Q: The target is the enamine deaminase RidA from Gammaproteobacteria: MKKQKIYSGAPWEKTVSYCRAIRVGDHIFVSGTTSINESGEIIGIGDVYQQAKFIFNKIENVLHELDSSLEDIVRTRTFITDMNNFEGFSKAHGECFSGIDPAATCVEVSGFVDKNLLIEIEVDAIIM

The starting antibody Fv, numbered sequentially along its heavy (H:) and light (L:) chains, is: VH: QVQLQQSGPDVVRPGVSVKISCKGSGYDFTFNAMHWVKQSHAKSLEWIGVIDNYNANAKYNQKFKGKAAITVDKSSSTAYLELARLTSEDSAIYYCASSRFESEPDYWGQGTSVTVSS VL: DIVLTQSPATLSVTPGDSVSLSCRASQTIKKNLHWYQQKSHESPRLLIKYAKFRESGIPSRFSGSGSGTDFTLSINSVETEDFGMYFCQQSYDLPLTFGAGTKLELK

Modelled complex:
């Protein structure tokens, strides 16, 4: 089976040996995604809703590179640093995936690489 | 169903300002962005700018900086386009259009005709 | 600004004909190209996003293809309701830009 990999050029990709996303047949796996933009800036500091919305846009762009779309997402996994942010996350997720309804997980974690990151999301997609 | 309802047509004199409204319904207004697009008599479409309905941050086509001001009122689900110091070159149909992200306008309002007449 | 050049400017066809509309970008825009239909006295309607993805409710006779700089909108078996203007739009870079349009009209 051929593996098609997308790299964003982020420094961590070389150091940790991971890709932005990988496609194998009709299955796509998108690495954990945060609200860091192409300039290395964190979008939505202090605002989990804004971070989540930016993350979903990044994920959509990666899926388009792999001939897929948000409509192909079947699984989301979400990691937040404070469960008090669940409402902001759930609002963004509900608005983004209305009518798509992927299987979903949201759990609290102790933190990320940068303390201003409130949320990280990974997704799986299957092209139908 | 998504609906974008724009304010009615305006006929105005040169030098005044107009403010066009665009009320969104049937979708998550604050999640989406709102674009403004000018369509002149030559049928060409020109992107004016976009506003993030959540944080009210607007981005403009440089051509329209100083001419256009884009704002939003989240409580009424309404976006606004203000056009300043109108001239005959501003006579056009102005559209609002929503998008999930700031990329492809998806749903369009019915358009607002602005006619600048002396 | 990224310039989108549409050709031809006008297509005169008979219902049942199949046609292709071209959009060429002045630089690569990858797959960030969208197609709109505008009928007389109506607002634009999104047909195809990201080169090939048909919007919900758009008939299957509409299809899109291309990447990089060259993009095509195809209409298999034109129907009378399809007459009007067709615009391409890129979202690769700001400002967002539109092509000048192709008019599809009855022969």
């Amino acid at each position: 089976m051929k593996k098609q990999k997308i790299y964003s050029g982020a420094p961590w990709e070389k150091t940790v040996s991971y890709c932005r996303a990988i496609r194998v047949g009709d299955h796509i796996f998108v690495s954990g995604t945060t609200s860091i933009n192409e300039s290395g800036e964190i979008i939505g500091i202090g605002d989990v809703y804004q971070q989540a919305k930016f993350i979903f846009n990044k994920i959509e762009n990666v899926l388009h590179e792999l001939d897929s779309s948000l409509e192909d997402i079947v699984r989301t996994r979400t990691f937040i640093t404070d469960m008090n942010n669940f409402e902001g996350f759930s609002k963004a997720h509900g608005e983004c995936f209305s009518g798509i309804d992927p299987a979903a997980t949201c759990v609290e974690v102790s933190g990320f690489v940068d303390k201003n990151l409130l949320i990280e999301i990974e997704v799986d997609a299957i092209i139908m | 169903q998504v609906q974008l309802q724009q304010s009615g047509p305006d006929v105005v004199r040169p030098g005044v300002s107009v403010k066009i409204s665009c009320k969104g319904s049937g979708y998550d207004f604050t999640f989406n962005a709102m674009h403004w697009v000018k369509q002149s008599h030559a049928k060409s479409l020109e992107w004016i700018g976009v506003i993030d309905n959540y944080n009210a941050n607007a981005k403009y086509n440089q051509k329209f900086k100083g001419k256009a001001a884009i704002t939003v009122d989240k409580s009424s689900s309404t976006a606004y386009l203000e056009l300043a110091r109108l001239t005959s070159e501003d006579s056009a149909i102005y559209y609002c259009a929503s998008s999930r992200f700031e990329s492809e306008p998806d749903y369009w309002g019915q358009g607002t005709s602005v006619t600048v007449s002396s | 600004d990224i310039v989108l050049t549409q050709s031809p400017a006008t297509l005169s066809v008979t219902p049942g004909d199949s046609v292709s509309l071209s959009c060429r970008a002045s630089q690569t825009i990858k797959k960030n190209l969208h197609w709109y239909q505008q009928k007389s006295h109506e607002s634009p309607r999104l047909l195809i996003k990201y080169a090939k993805f048909r919007e919900s409710g758009i008939p299957s006779r509409f299809s899109g293809s291309g990447s990089g700089t060259d993009f095509t909108l195809s209409i298999n078996s034109v129907e009378t309701e399809d007459f009007g203007m067709y615009f391409c739009q890129q979202s690769y870079d700001l400002p967002l830009t539109f092509g000048a349009g192709t008019k599809l009209e009855l022969k």

A: Every structure and binding outcome here is a computed prediction, not a measurement.

Q: What happens with H:F31L and L:K31R?

A: Predicted affinity is much lower. In the parent, H:Phe31 of CDR-H1 rests against the target's Lys53, Ala92, Glu95 and Cys96, with a backbone hydrogen bond to Lys53. L:Lys31 of CDR-L1 forms a salt bridge with target Asp67. The variant has no reliable binding geometry, and this step cannot separate the two changes.

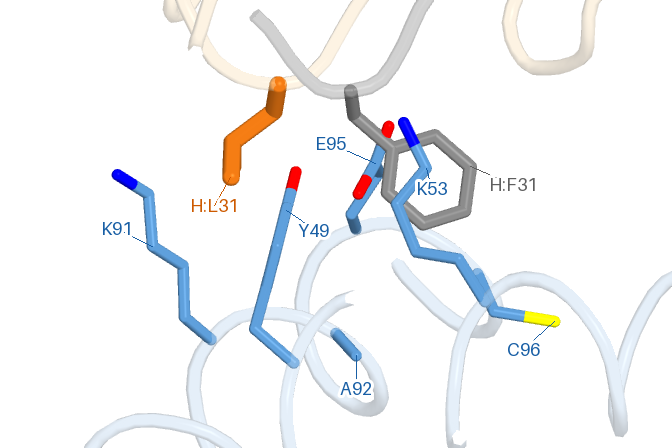
H:F31L near target Lys53, Ala92, Glu95 and Cys96, with the old side chain gray, the new one orange and target residues blue. In every panel, a dashed line is a polar contact in that particular model; the description keeps to bonds found in a majority of the models.

Q: What about H:F101Y with L:F53Y?

A: The pair is predicted to be very harmful. H:Phe101 of CDR-H3 lies against the target's helical Phe56, Asn57 and Glu60, while L:Phe53 of CDR-L2 touches Ser68. With a hydroxyl added to each ring, no dependable complex emerges, perhaps because one is crowded or lacks a partner.

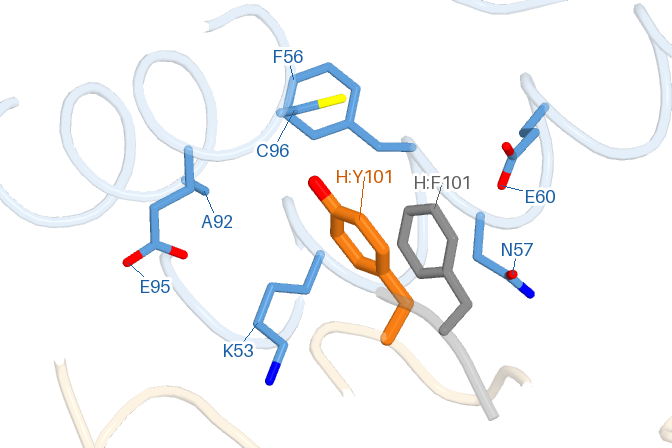
H:F101Y beside target Phe56, Asn57 and Glu60.

Q: How does H:R100K fare?

A: It gives higher predicted affinity and becomes the parent. Arginine and lysine at this CDR-H3 position both hydrogen bond to the backbone of target Cys96. Lysine keeps the positive charge in a smaller group, but the contacts don't explain the gain.

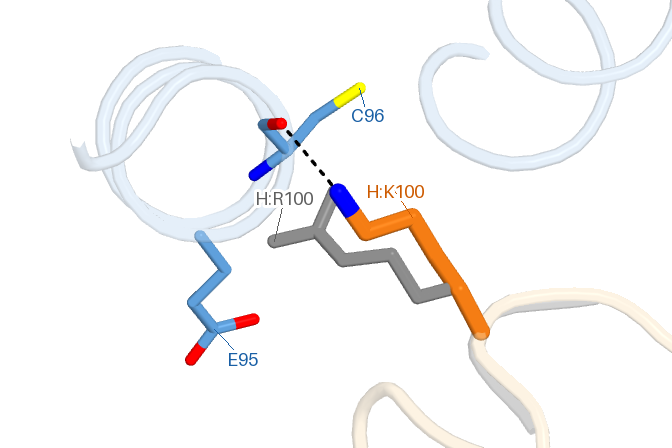
H:R100K with target Glu95 and Cys96.

Q: And H:Y54I?

A: Predicted affinity falls sharply. H:Tyr54 of CDR-H2 hydrogen bonds to target Asp47 and leans on both Asp47 and Tyr49. Isoleucine offers neither a hydroxyl nor a flat ring, which plausibly explains why the model cannot place the antibody with confidence.

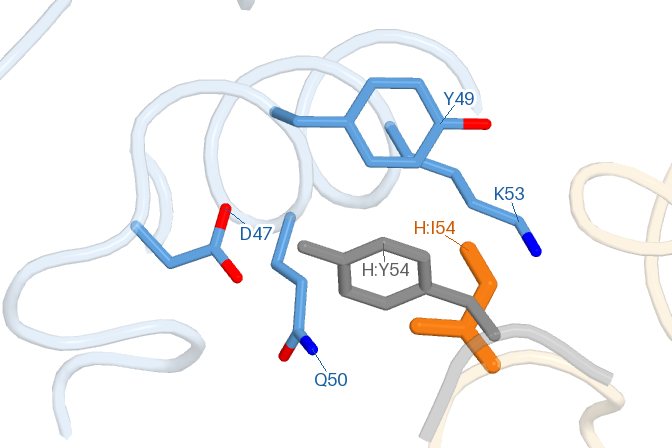
H:Y54I near target Asp47 and Tyr49.

Q: What do H:Y54A and H:F101W do together?

A: They are predicted to be strongly harmful. Alanine removes the ring that meets target Asp47 and Tyr49, while tryptophan enlarges the one facing Phe56, Asn57 and Glu60. The binding mode becomes uncertain, and either change could be responsible.

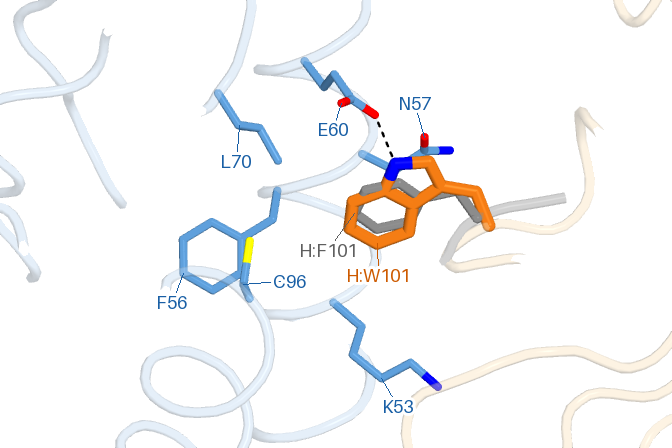
H:F101W beside target Phe56, Asn57, Glu60 and Leu70.

Q: The next step combines H:F31G and L:Y50T. What is the result?

A: Predicted affinity is far lower. H:Gly31 keeps the backbone bond to target Lys53 but loses the ring's packing. In CDR-L2, L:Tyr50 lies against target His64, whereas threonine hydrogen bonds to it and touches Asn61.

The antibody also shifts. H:Asp28 leaves target Glu95, H:Asp52 loses its salt bridge to Lys53, and H:Tyr54 its hydrogen bond to Asp47. The new contacts apparently cannot make up for these losses.

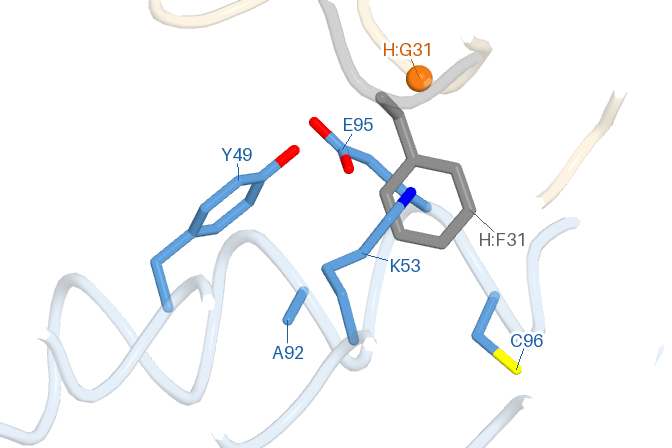
H:F31G near target Lys53, Ala92, Glu95 and Cys96.

Q: What about H:N55Q with H:K100R?

A: Much lower affinity is predicted. The parent's H:Asn55, in CDR-H2, hydrogen bonds to target Gln50, and H:Lys100 to the Cys96 backbone, but the variant cannot be placed reliably. Since the starting design docks with H:Arg100, suspicion falls mainly on the longer glutamine.

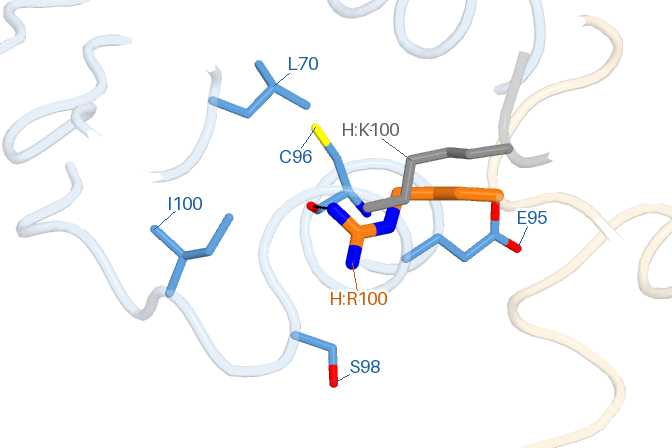
H:K100R near target Leu70, Glu95 and Cys96.

Q: And H:F31L on its own?

A: It is predicted to be very harmful, leaving no trustworthy model of the complex. Leucine is hydrophobic too, so the target patch of Lys53, Ala92, Glu95 and Cys96 seems to need phenylalanine's broad, flat shape. This change could account for the first step's result without L:K31R.

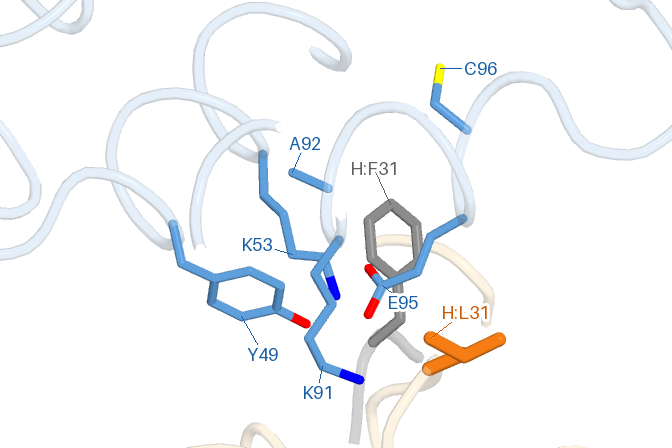
H:F31L facing target Lys53, Ala92, Glu95 and Cys96.

Q: How does H:F31E compare with the parent?

A: Its predicted affinity is far lower, and its position on the target is unresolved. Glutamate could in principle pair with target Lys53, but it gives up the ring and would bring negative charge close to Glu95.

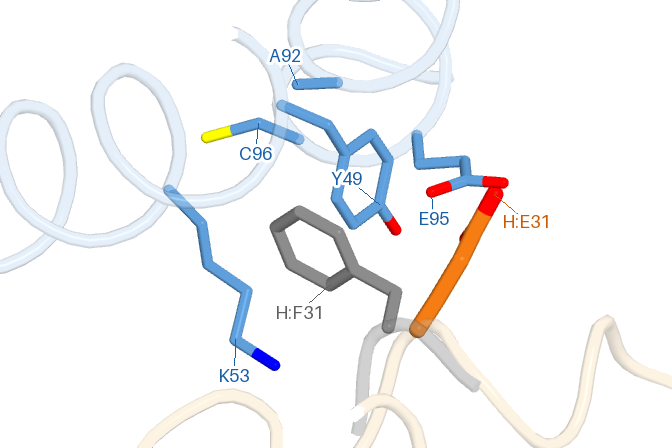
H:F31E laid onto the parent's pose, near target Lys53 and Glu95.

Q: What comes of H:F31H with L:F53S?

A: Predicted affinity drops steeply, with no convincing docking. Histidine offers a smaller, more polar ring to the target patch around Ala92 and Cys96. Serine removes the ring that, in this parent, touches target Asp67 and Ser68. Their effects cannot be told apart.

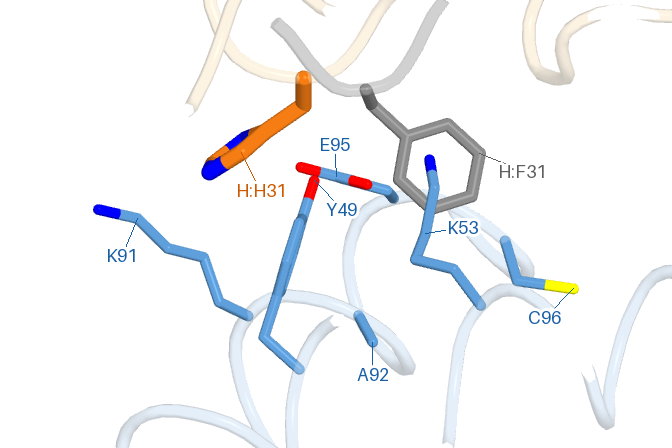
H:F31H near target Lys53, Ala92, Glu95 and Cys96.

Q: And H:Y54F with H:F101Y?

A: This step is predicted to be highly harmful. One ring loses the hydroxyl suited to bonding with target Asp47, and the other gains one near Phe56, Asn57 and Glu60. The complex is no longer well defined, so keeping both positions aromatic is evidently not enough.

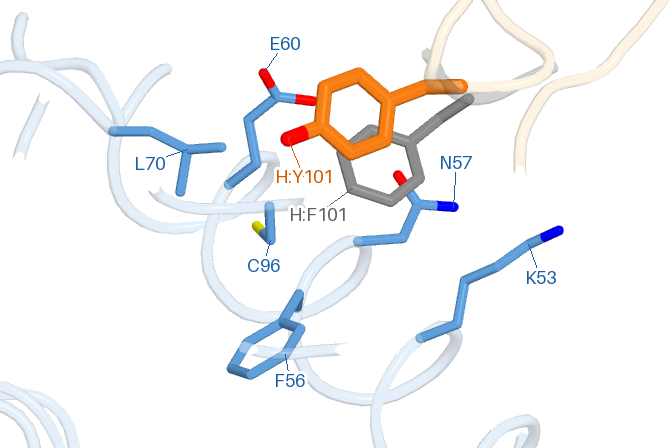
H:F101Y laid onto the parent's pose, beside target Phe56, Asn57 and Glu60.

Q: What happens with H:D28S and H:N57D?

A: Predicted affinity is higher, and both changes join H:R100K in the parent. H:Asp28 of CDR-H1 presses against target Glu95, putting like charges together. Serine keeps that contact, removes the charge and adds a hydrogen bond. Position 57 of CDR-H2 makes no lasting target contact with either residue. Serine is thus the likelier cause, though no variant isolates it.

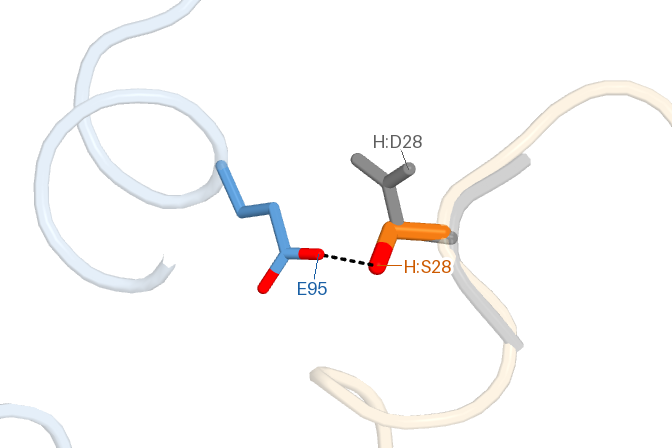
H:D28S beside target Glu95.

Q: What does L:K31Y do?

A: It lowers predicted affinity. The lysine's salt bridge to target Asp67 gives way to a hydrogen bond with the Asn61 backbone and packing against Glu65. A positive charge seems to suit this acidic area better than a neutral ring.

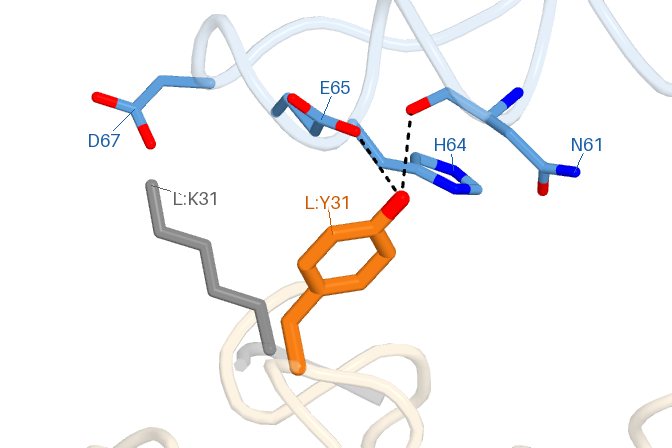
L:K31Y among target Asn61, His64, Glu65 and Asp67.

Q: What about L:R54L with L:Y92N?

A: The pair is predicted to be harmless, with no clear gain, so the parent stays. Neither position, in CDR-L2 and CDR-L3 respectively, holds a steady target contact before or after. L:Phe53 newly touches target Ser69, to no evident benefit.

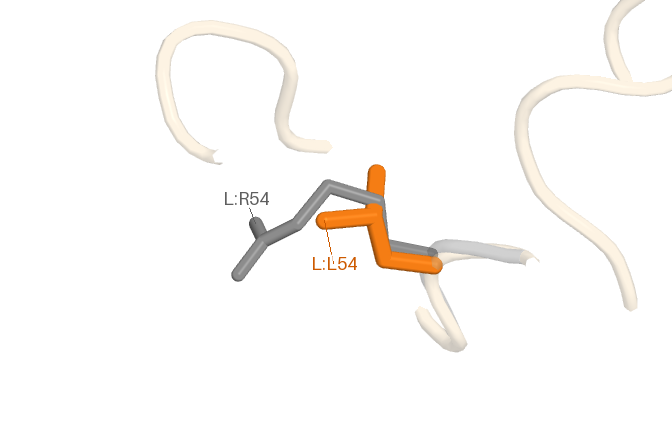
L:R54L, with no target residue close enough to draw.

Q: And L:L94F?

A: Predicted affinity is essentially unchanged, and the change is not kept. Neither leucine nor phenylalanine at this CDR-L3 position consistently reaches the target, so the larger ring presumably has nothing there to grip.

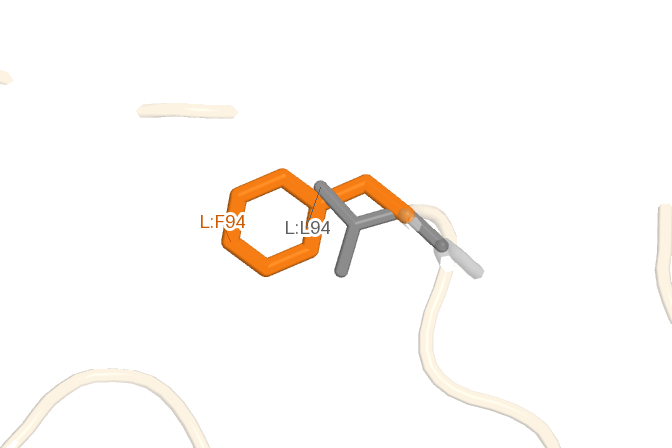
L:L94F, with no target residue near enough to show.

Q: How do H:N55L and L:Y50N fare?

A: Together they are predicted to be very harmful. H:Asn55 only grazes target Gln50 in this parent, while leucine packs against it. L:Asn50 keeps the tyrosine's contact with target His64 and adds a hydrogen bond. These contacts don't explain the loss, though both steps that remove the L:Tyr50 ring give much lower predicted affinity.

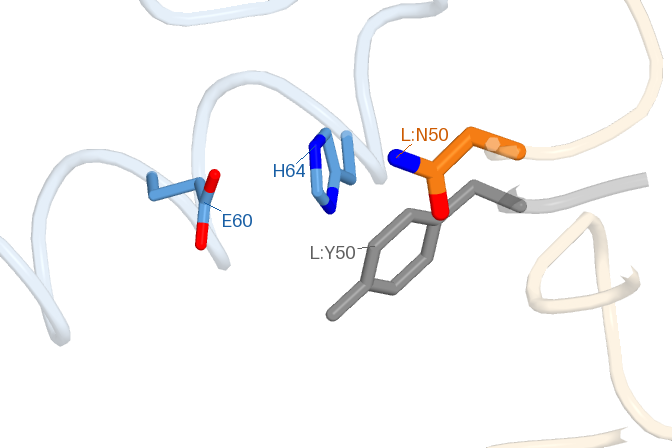
L:Y50N beside target Glu60 and His64.

Q: What about H:F31N with H:F101G?

A: Predicted affinity is much lower, and no credible binding arrangement appears. The step removes the ring lying on target Lys53, Ala92, Glu95 and Cys96, and the one lying on Phe56, Asn57, Glu60 and, in this parent, Leu70. Asparagine and glycine probably cannot cover those surfaces.

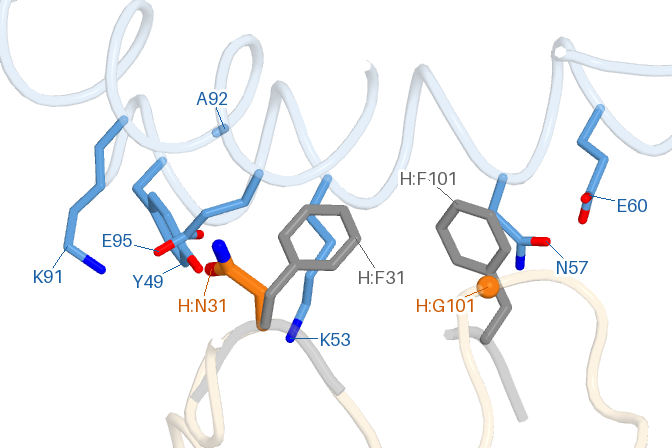
H:F31N and H:F101G laid onto the parent's pose, near target Lys53, Asn57, Glu60 and Glu95.

Q: Which design is best overall?

A: The one carrying H:D28S, H:N57D and H:R100K. Its predicted affinity is higher than the starting design's, and its interface is modelled with moderate confidence. Its sequence is: VH: QVQLQQSGPDVVRPGVSVKISCKGSGYSFTFNAMHWVKQSHAKSLEWIGVIDNYNADAKYNQKFKGKAAITVDKSSSTAYLELARLTSEDSAIYYCASSKFESEPDYWGQGTSVTVSS VL: DIVLTQSPATLSVTPGDSVSLSCRASQTIKKNLHWYQQKSHESPRLLIKYAKFRESGIPSRFSGSGSGTDFTLSINSVETEDFGMYFCQQSYDLPLTFGAGTKLELK

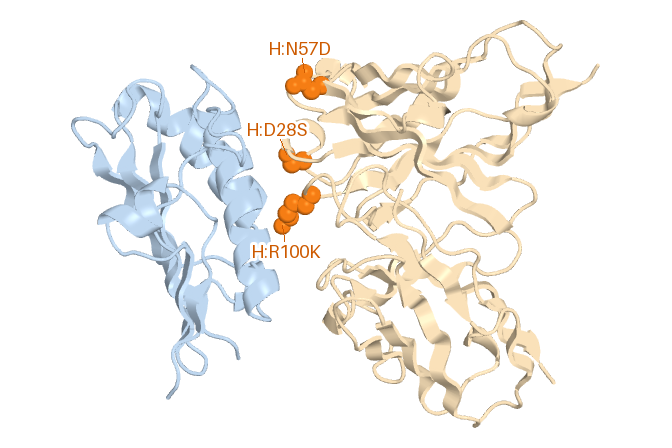
The final complex, with the target pale blue, the antibody pale orange and side chains that differ from the start as orange spheres.

Q: What does this target want from a binder?

A: The predictions favor aromatic rings against its helices. The clearest cases are H:Phe31, on the patch around Ala92 and Cys96, and H:Tyr54, which meets Tyr49 and bonds to Asp47. H:Phe101 near Phe56, L:Tyr50 on His64 and L:Phe53 on the Ser68 loop also look worth keeping, although they only ever change alongside another residue, as does H:Asn55 near Gln50.

Around the rings, the predictions favor complementary charges and hydrogen bonds: H:Asp52 opposite Lys53, L:Lys31 and L:Lys52 opposite Asp67, and lysine over arginine at H:100, by the Cys96 backbone. Next to Glu95, a small neutral donor such as H:Ser28 appears preferable to an acid.

They argue against replacing the contacting rings, even with similar side chains, and against trading the L:Lys31 salt bridge for neutral contacts. The light-chain changes away from the interface bring no clear predicted gain.